Q: The target is a DUF1330 domain-containing protein from bacteria, and the binder is a minibinder of 64 residues.
Target sequence: MLFLYIENVNNLNMKKGYWNGQVFEIKNEEKWNNYLSKYTEIAKKHLENNTGNFVPIFAGQPMGKIQGANLMFAALVEFNSLQEALDCFKGEEYQSAFAELGENPEEAVIRNLSIFEGG
Starting binder: SKERIELLLRLMFRTPYEALREFLEENGIDFDSITGKYYVYLEDGKYYLKLIDKDGKVIDIFVI

Predicted complex (target, then binder):
Amino acid sequence: MLFLYIENVNNLNMKKGYWNGQVFEIKNEEKWNNYLSKYTEIAKKHLENNTGNFVPIFAGQPMGKIQGANLMFAALVEFNSLQEALDCFKGEEYQSAFAELGENPEEAVIRNLSIFEGG
Amino acid sequence: SKERIELLLRLMFRTPYEALREFLEENGIDFDSITGKYYVYLEDGKYYLKLIDKDGKVIDIFVI
Repeated sequence: MLFLYIENVNNLNMKKGYWNGQVFEIKNEEKWNNYLSKYTEIAKKHLENNTGNFVPIFAGQPMGKIQGANLMFAALVEFNSLQEALDCFKGEEYQSAFAELGENPEEAVIRNLSIFEGG
Repeated sequence: SKERIELLLRLMFRTPYEALREFLEENGIDFDSITGKYYVYLEDGKYYLKLIDKDGKVIDIFVI
């Protein structure tokens, strides 16, 4: 039964965490580009080190719209777990990037950025 | 490689205008002839750029 227990534990730990971003409007291109510069450096470090975190799953224009506001683009980024996704959000590197959007981020960009568990 | 990762992140998150034109022209596609949409996705450990026309038909798929 230990083998079956180990399999069950591994199945419970296989759930991924996700960041889902949806951008509707860029209001301040300088601030947005400064944010993206730091954001992509974080992504680059994870990809170069093959950490399994900050893995882009897709990014681009919507292929169709059934209802709702017009998206400029959306992206999905995968993490090894929900906790890893939350830790990245709360971490110094991401918070440094987020600060580039200014005191009032909505003056730089209109977007949703949300964290989910799935998989 | 670091250069491929940089290209990937430019295509996905930065201004795709410059990166997309450069990438497509290296692959023999005239950027100015594209009238549809595109997106980048991960499948089986590889990244792909998919071009789709306005009717939803796949024009081309490239490995990044």
The structures and the rankings here are all computed, not measured, so any effect on binding is a prediction that may turn out wrong. The first round's edit is Y39F. Tyr39 lies on the binder's strand 1, with its side chain against the target's Gly60 and Met63. What does losing the hydroxyl do?

A: The edited design ranks higher than the start, so Y39F is carried forward and becomes the parent. Phe39 keeps Gly60 and Met63 and also reaches the target's Phe58 and Ala59, while the binder's Arg14 gives up its contact with the target's Leu36. A likely reason is that a purely nonpolar ring suits this largely nonpolar patch better than one carrying a polar hydroxyl.

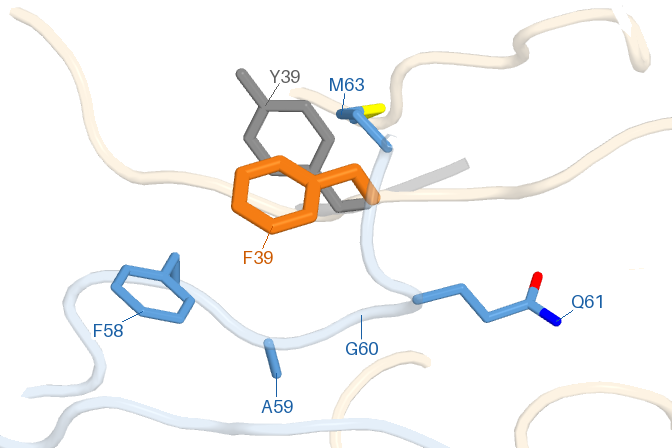
Close-up of Y39F, with the old side chain in gray, the new one in orange and the target's Phe58, Ala59, Gly60, Gln61 and Met63 in blue. The close-ups each come from a single predicted structure, whose polar contacts are dashed; a bond that most other predictions lack is treated as absent in the text.

Q: Next door on strand 1 is Tyr38. Its backbone hydrogen-bonds with the target's Gln61, and its side chain lies over that same residue. The edit is Y38Q.

A: This one ranks lower, and the parent stays as it was. Gln38 keeps the backbone hydrogen bonds to the target's Gln61, but its side chain no longer rests there, and the binder's Phe13 loses touch with the target's Pro56. Probably the flat aromatic ring covers Gln61 in a way that a smaller, polar side chain does not.

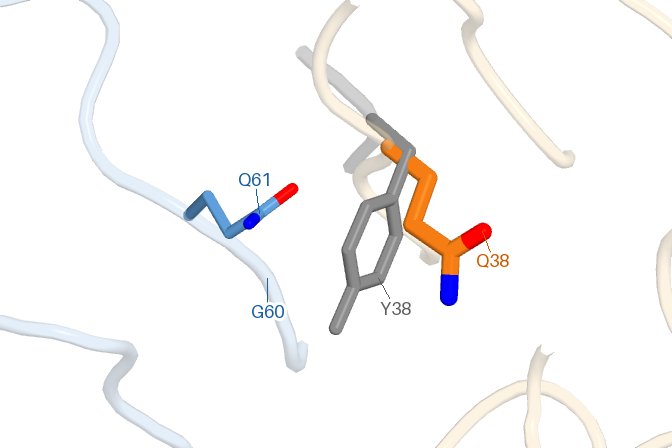
Close-up of Y38Q beside the target's Gly60 and Gln61.

Q: Now a residue away from the interface. Val58 is in a loop of the binder and has no lasting contact with the target. What does V58I do?

A: Nothing that separates it from the parent: the two rank about level, and the edit is not kept. Ile58 has no steady target contact either. One nonpolar side chain has replaced another of similar size, out of the target's reach, which probably explains the small effect.

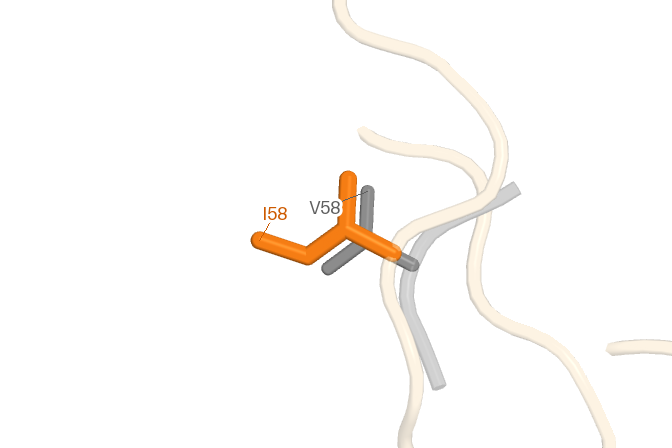
Close-up of V58I, where no target residue is near enough to be drawn.

Q: The following round goes to helix 1, where Leu8 makes only slight contact with the target's Leu47. The edit is L8N.

A: The design ranks far lower and is dropped. With Asn8 the model no longer settles on a placement it trusts, so there are no new contacts to read. Asparagine is polar where leucine is greasy, which may matter here, but so slight a contact with the target doesn't account for a fall of this size.

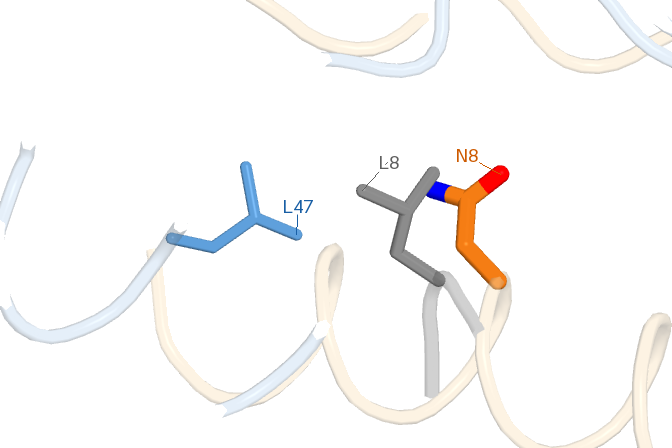
Close-up of L8N, with the variant laid onto the earlier design's pose near the target's Leu47.

Q: What about helix 2? Phe23 has no steady contact with the target, and F23V trims it to a smaller nonpolar side chain.

A: The ranking hardly moves, and the parent is retained. Val23 has no target contact of its own. Elsewhere, Arg14 of the binder gains contact with the target's Thr40, and Phe13 loses the target's Ala75. Since both side chains at 23 are nonpolar and clear of the target, a near-tie is plausible.

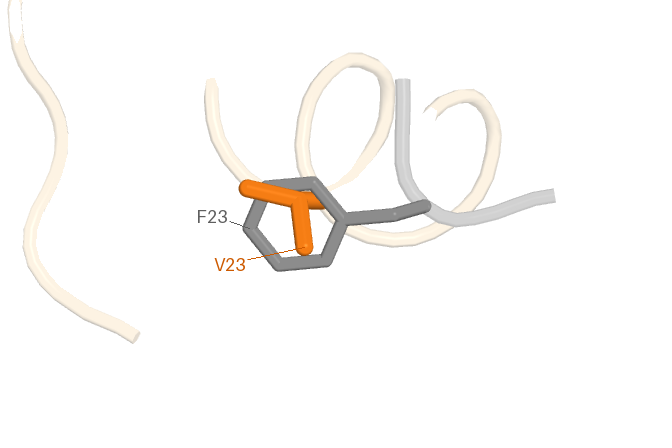
Close-up of F23V, where no target residue is near enough to be drawn.

Q: Tyr47, on the binder's strand 2, does two things at the target's Pro56: its side chain hydrogen-bonds to the backbone there and also rests against the proline. The edit is Y47L.

A: It ranks far lower, so Tyr47 stays in the parent. The model finds no placement it can stand behind for the leucine version. Leucine is nonpolar but has neither an aromatic ring nor a group that can hydrogen-bond, so either loss, or both, could be to blame.

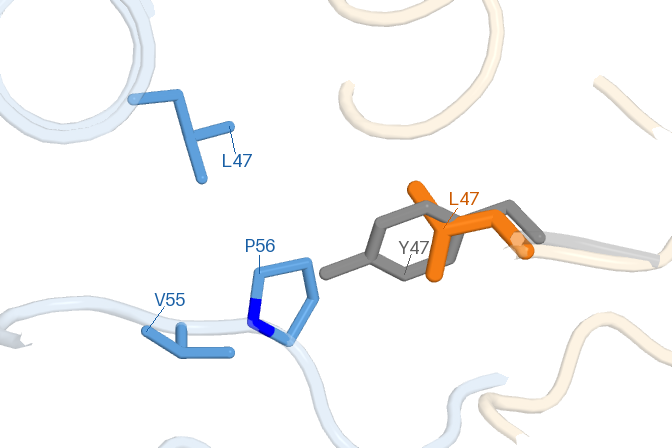
Close-up of Y47L near the target's Leu47, Val55 and Pro56.

Q: Phe13 of helix 1 sits in a pocket formed by the target's Tyr39, Thr40, Pro56 and Ala75. F13L swaps the ring for a branched nonpolar chain.

A: That design falls far below the parent and goes no further. Of the four target residues, Leu13 still meets only Tyr39. Both side chains are greasy, so the shortfall probably lies in leucine's smaller size and missing ring.

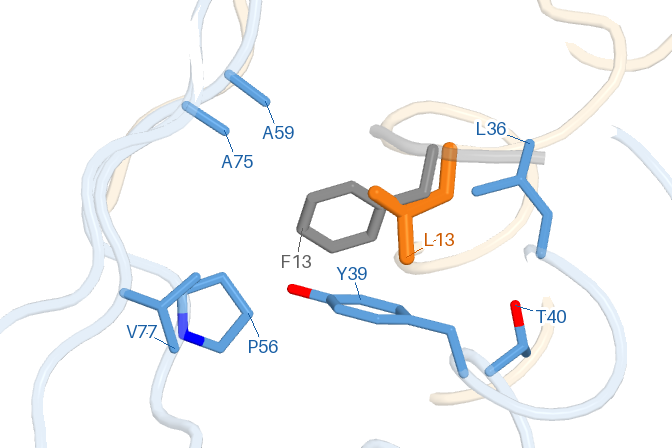
Close-up of F13L among the target's Leu36, Tyr39, Thr40, Pro56, Ala59, Ala75 and Val77.

Q: One helical turn back is Leu9, which lies against the target's Thr40, Ala43, Lys44 and Leu47. How does L9T fare?

A: It ranks lower than the parent and is set aside. Thr9 keeps contact with the target's Lys44 alone. Threonine is smaller and more polar than leucine, so it likely fills less of this groove along the target's helix.

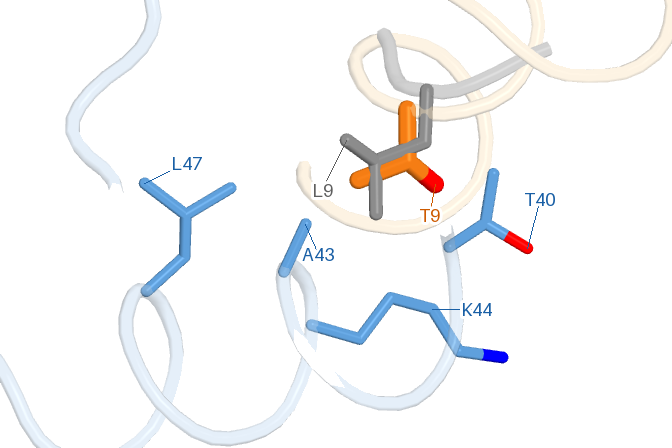
Close-up of L9T with the target's Thr40, Ala43, Lys44 and Leu47.

Q: Back on strand 1, Tyr41 touches the target's Phe58. Y41F takes away its hydroxyl, the same change that was made at position 39.

A: Here the edit leaves the design about level with its parent, which is kept. Phe41 has only light contact with the target's Ile57 and Phe58. The aromatic ring is still there, and the hydroxyl was making no hydrogen bond to the target, so its loss probably costs little.

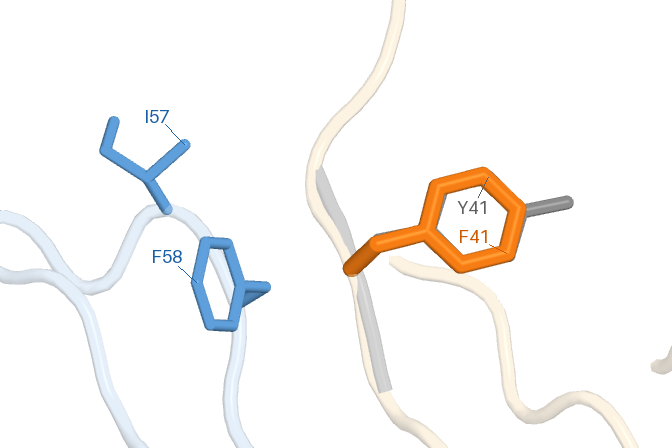
Close-up of Y41F with the target's Ile57 and Phe58.

Q: Arg14, on helix 1, rests against the target's Ser37 in the parent. R14W puts in a large aromatic side chain and removes a positive charge.

A: The tryptophan version ranks lower and is not adopted, even though it touches more: Trp14 meets the target's Leu36, Ser37 and Thr40. The contacts therefore don't explain the result. Losing arginine's charge may be part of it, but that is only a guess.

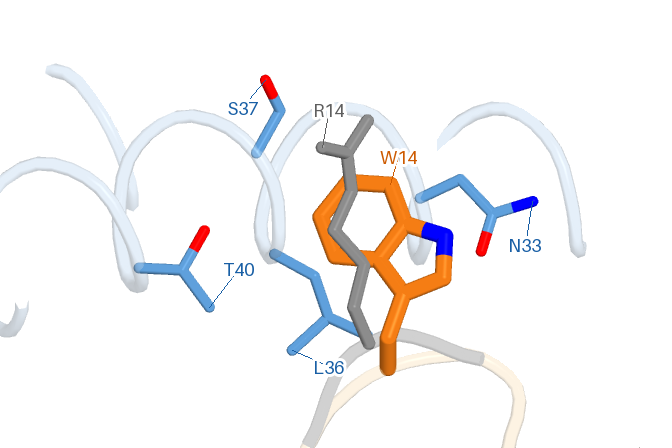
Close-up of R14W with the target's Asn33, Leu36, Ser37 and Thr40.

Q: Near the start of helix 1, Ile5 lies against the target's Lys44, Leu47 and Glu48. The edit I5F offers a bulkier nonpolar side chain.

A: A steep drop: the design ranks far lower, and the parent keeps Ile5. No reliable placement comes out of the model with Phe5, so its contacts can't be described. Phenylalanine is as greasy as isoleucine but larger, and perhaps there is no room for it here.

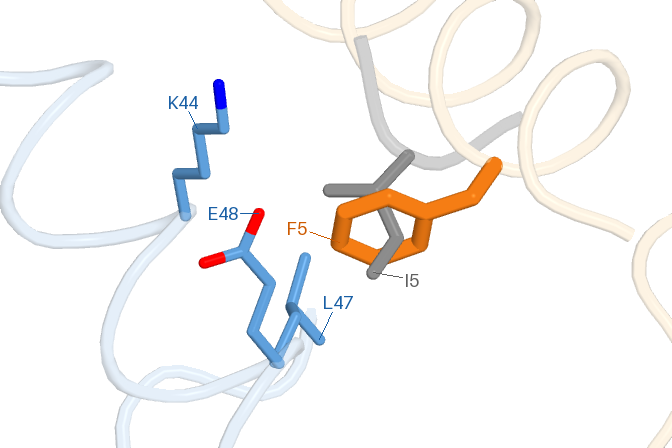
Close-up of I5F with the target's Lys44, Leu47 and Glu48.

Q: Val40 sits mid-strand and pairs, backbone to backbone, with the target's Ala59. V40L leaves the backbone alone and lengthens the side chain.

A: The leucine version ranks far lower and is rejected. Its backbone pairing with the target's Ala59 survives, and the one listed loss is Phe13's contact with the target's Ala75. F23V lost that same contact and stayed level, so it can't be the whole story. The extra length of leucine may fit poorly, but the contacts don't show where.

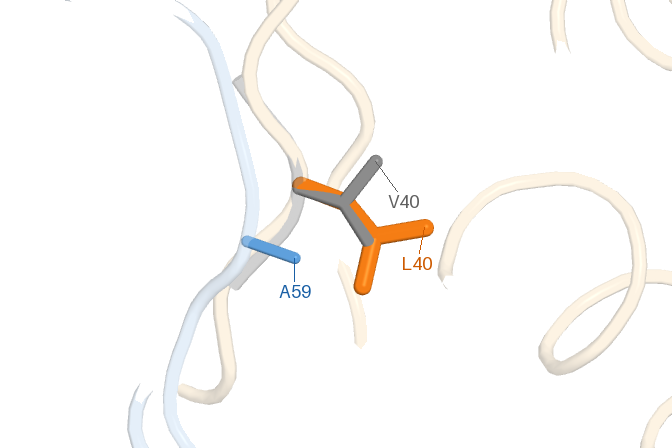
Close-up of V40L beside the target's Ala59.

Q: Thr15 is in the loop between helix 1 and helix 2, with no steady target contact. The edit is T15D, which brings in a negative charge.

A: The design now ranks far higher, and T15D joins Y39F in the parent. Asp15 still doesn't touch the target, and Arg14 even loses its contact with the target's Ser37, so the interface offers no explanation. One possibility is that a negative charge just ahead of helix 2 steadies the start of that helix, which would help the binder hold its shape.

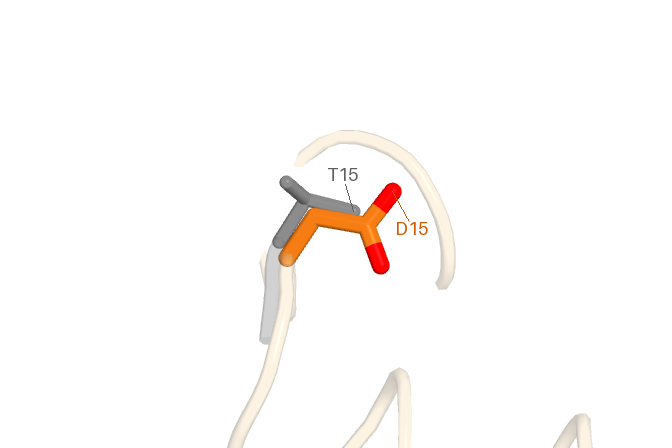
Close-up of T15D, where no target residue is near enough to be drawn.

Q: In this new parent, Tyr47 still hydrogen-bonds to the backbone of the target's Pro56 and rests against the proline. Y47Q replaces the ring with a polar side chain that can also hydrogen-bond.

A: It ranks far lower, and the parent is unchanged. Gln47 does keep the hydrogen bond to Pro56's backbone, but not the contact with the proline itself. Around it, Met12 loses the target's Phe58, Phe13 loses Pro56 and Tyr38 loses Gly60, while Leu8 picks up Pro56. The hydrogen bond alone seems not to be enough, and the missing ring is the likelier cause.

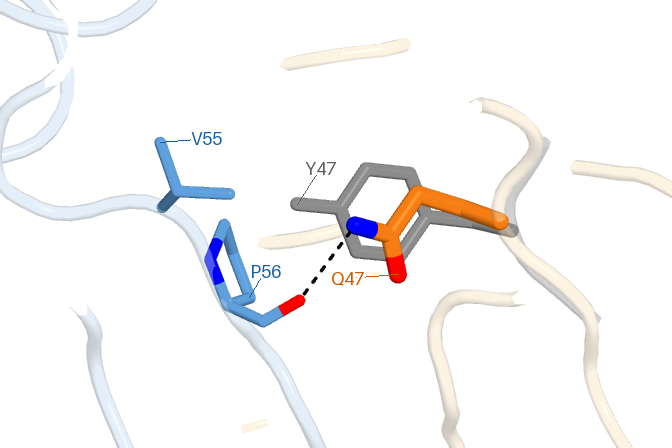
Close-up of Y47Q with the target's Val55 and Pro56.

Q: Leu42 is on strand 1, paired through its backbone with the target's Ile57, and its side chain touches that residue too. L42R makes it long and positively charged.

A: Parent and variant come out about even, so Leu42 remains. Arg42 keeps the backbone pairing and the contact with the target's Ile57, and adds Val55. The long carbon chain of arginine can probably lie along these nonpolar residues much as leucine does.

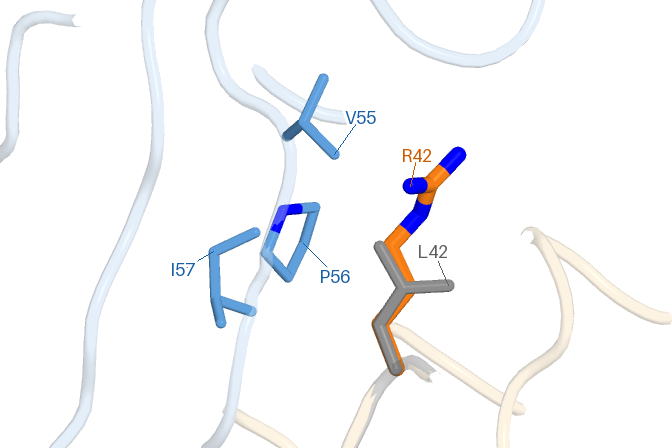
Close-up of L42R with the target's Val55, Pro56 and Ile57.

Q: Position 40 returns with a different side chain. Val40 still pairs with the target's Ala59 through its backbone, and the edit is V40I.

A: This time there is no real difference in rank, and valine is kept. Ile40 holds the same backbone pairing. Isoleucine branches next to the backbone as valine does, and leucine does not, so the shape of the side chain may matter here more than its greasiness.

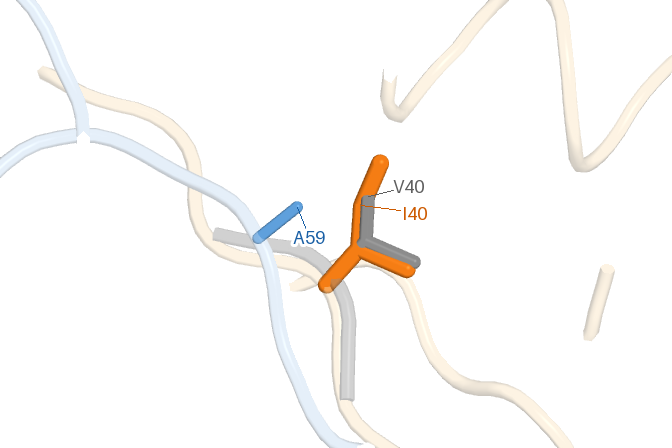
Close-up of V40I beside the target's Ala59.

Q: And Leu42 with the other long, positively charged residue? The edit is L42K, starting from the same contacts with the target's Ile57.

A: Again the ranking stays about where it was, and the edit is not carried forward. Lys42 touches the target's Val55 and Ile57 and keeps the backbone pairing with Ile57. As with arginine, a long, mostly carbon chain probably makes up for the leucine it replaces.

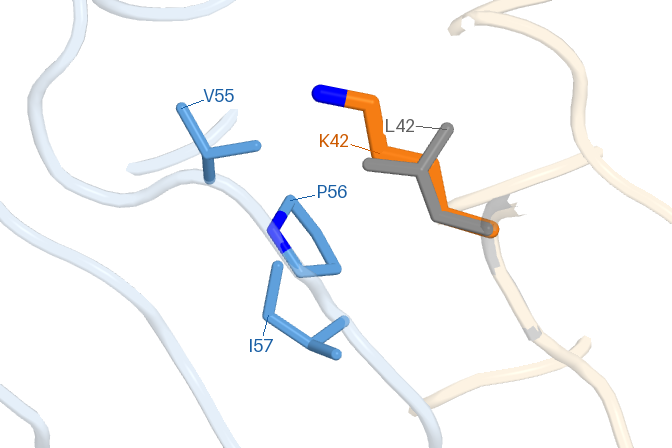
Close-up of L42K with the target's Val55, Pro56 and Ile57.

Q: Phe13 still sits against the target's Tyr39, Thr40, Pro56 and Ala75. F13Y keeps the ring and adds a hydroxyl.

A: It ranks lower, and Phe13 stays. Tyr13 holds on to the target's Tyr39 and Thr40 but loses Pro56 and Ala75. The added hydroxyl is polar and takes up space, and either could make it less at home in this pocket.

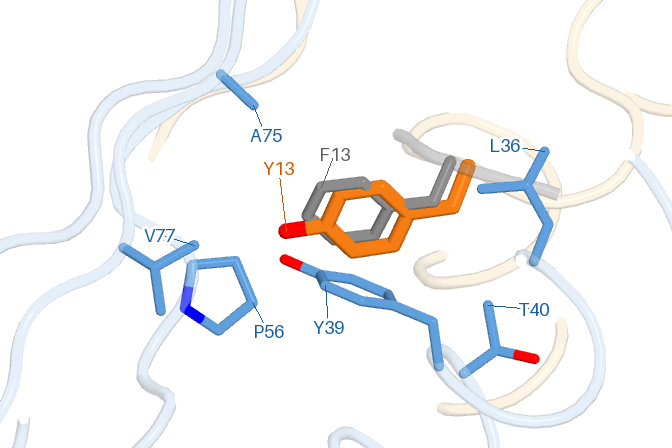
Close-up of F13Y among the target's Leu36, Tyr39, Thr40, Pro56, Ala75 and Val77.

Q: F13L was tried before T15D entered the parent. Does it behave differently now, with Phe13 touching the same four target residues?

A: No, it again ranks far lower, and the parent stands. Leu13 is once more left with the target's Tyr39 alone. Tyr41 gains the target's Phe58, while Tyr38 loses Gly60. The earlier inference still fits: leucine is too small, and lacks the ring, to fill the space.

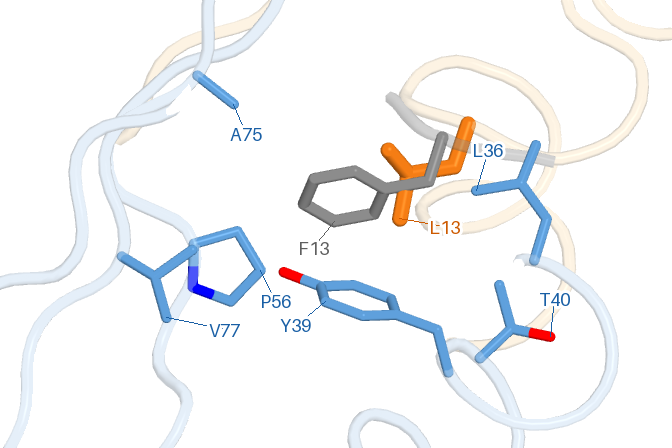
Close-up of F13L, in the parent with T15D, among the target's Leu36, Tyr39, Thr40, Pro56, Ala75 and Val77.

Q: Which design is the best overall?

A: The parent carrying Y39F/T15D, which ranks far above the start.
Final binder: SKERIELLLRLMFRDPYEALREFLEENGIDFDSITGKYFVYLEDGKYYLKLIDKDGKVIDIFVI

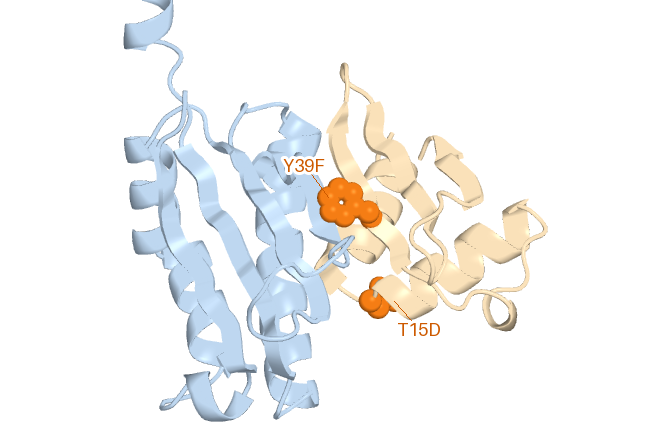
The whole final complex, with the target in pale blue, the binder in pale orange and the side chains that differ from the start as orange spheres.

Q: What, then, does this target want from a binder?

A: The predictions favor a greasy face on helix 1 laid against the target's helix, beside a strand paired with the target's edge from Ile57 to Gln61. On the helix, position 13 wants phenylalanine: leucine is too little, and tyrosine's hydroxyl is unwelcome. Position 9 favors leucine over small, polar threonine, and position 5 favors isoleucine over bulkier phenylalanine. Arginine does better than tryptophan at 14, for reasons the contacts leave open.

On the strands, Tyr47 looks hard to replace, since neither leucine nor glutamine stands in for it. Position 39 prefers phenylalanine to tyrosine, and 38 prefers tyrosine to glutamine. Position 40 accepts valine or isoleucine but not leucine. There is more freedom at 42, where leucine, arginine and lysine rank alike, and at 41, where tyrosine and phenylalanine do.

Contact isn't everything. Asp15 brings a large predicted gain without touching the target, and L8N brings a large predicted loss where contact was slight, so residues beyond the interface deserve attention too. What to avoid is polar or undersized side chains in the greasy pockets, extra bulk at 5, and the assumption that more contact means a better design. Met12, Lys37 and Ile52 also touch the target, but no edit tests them, so their importance remains open.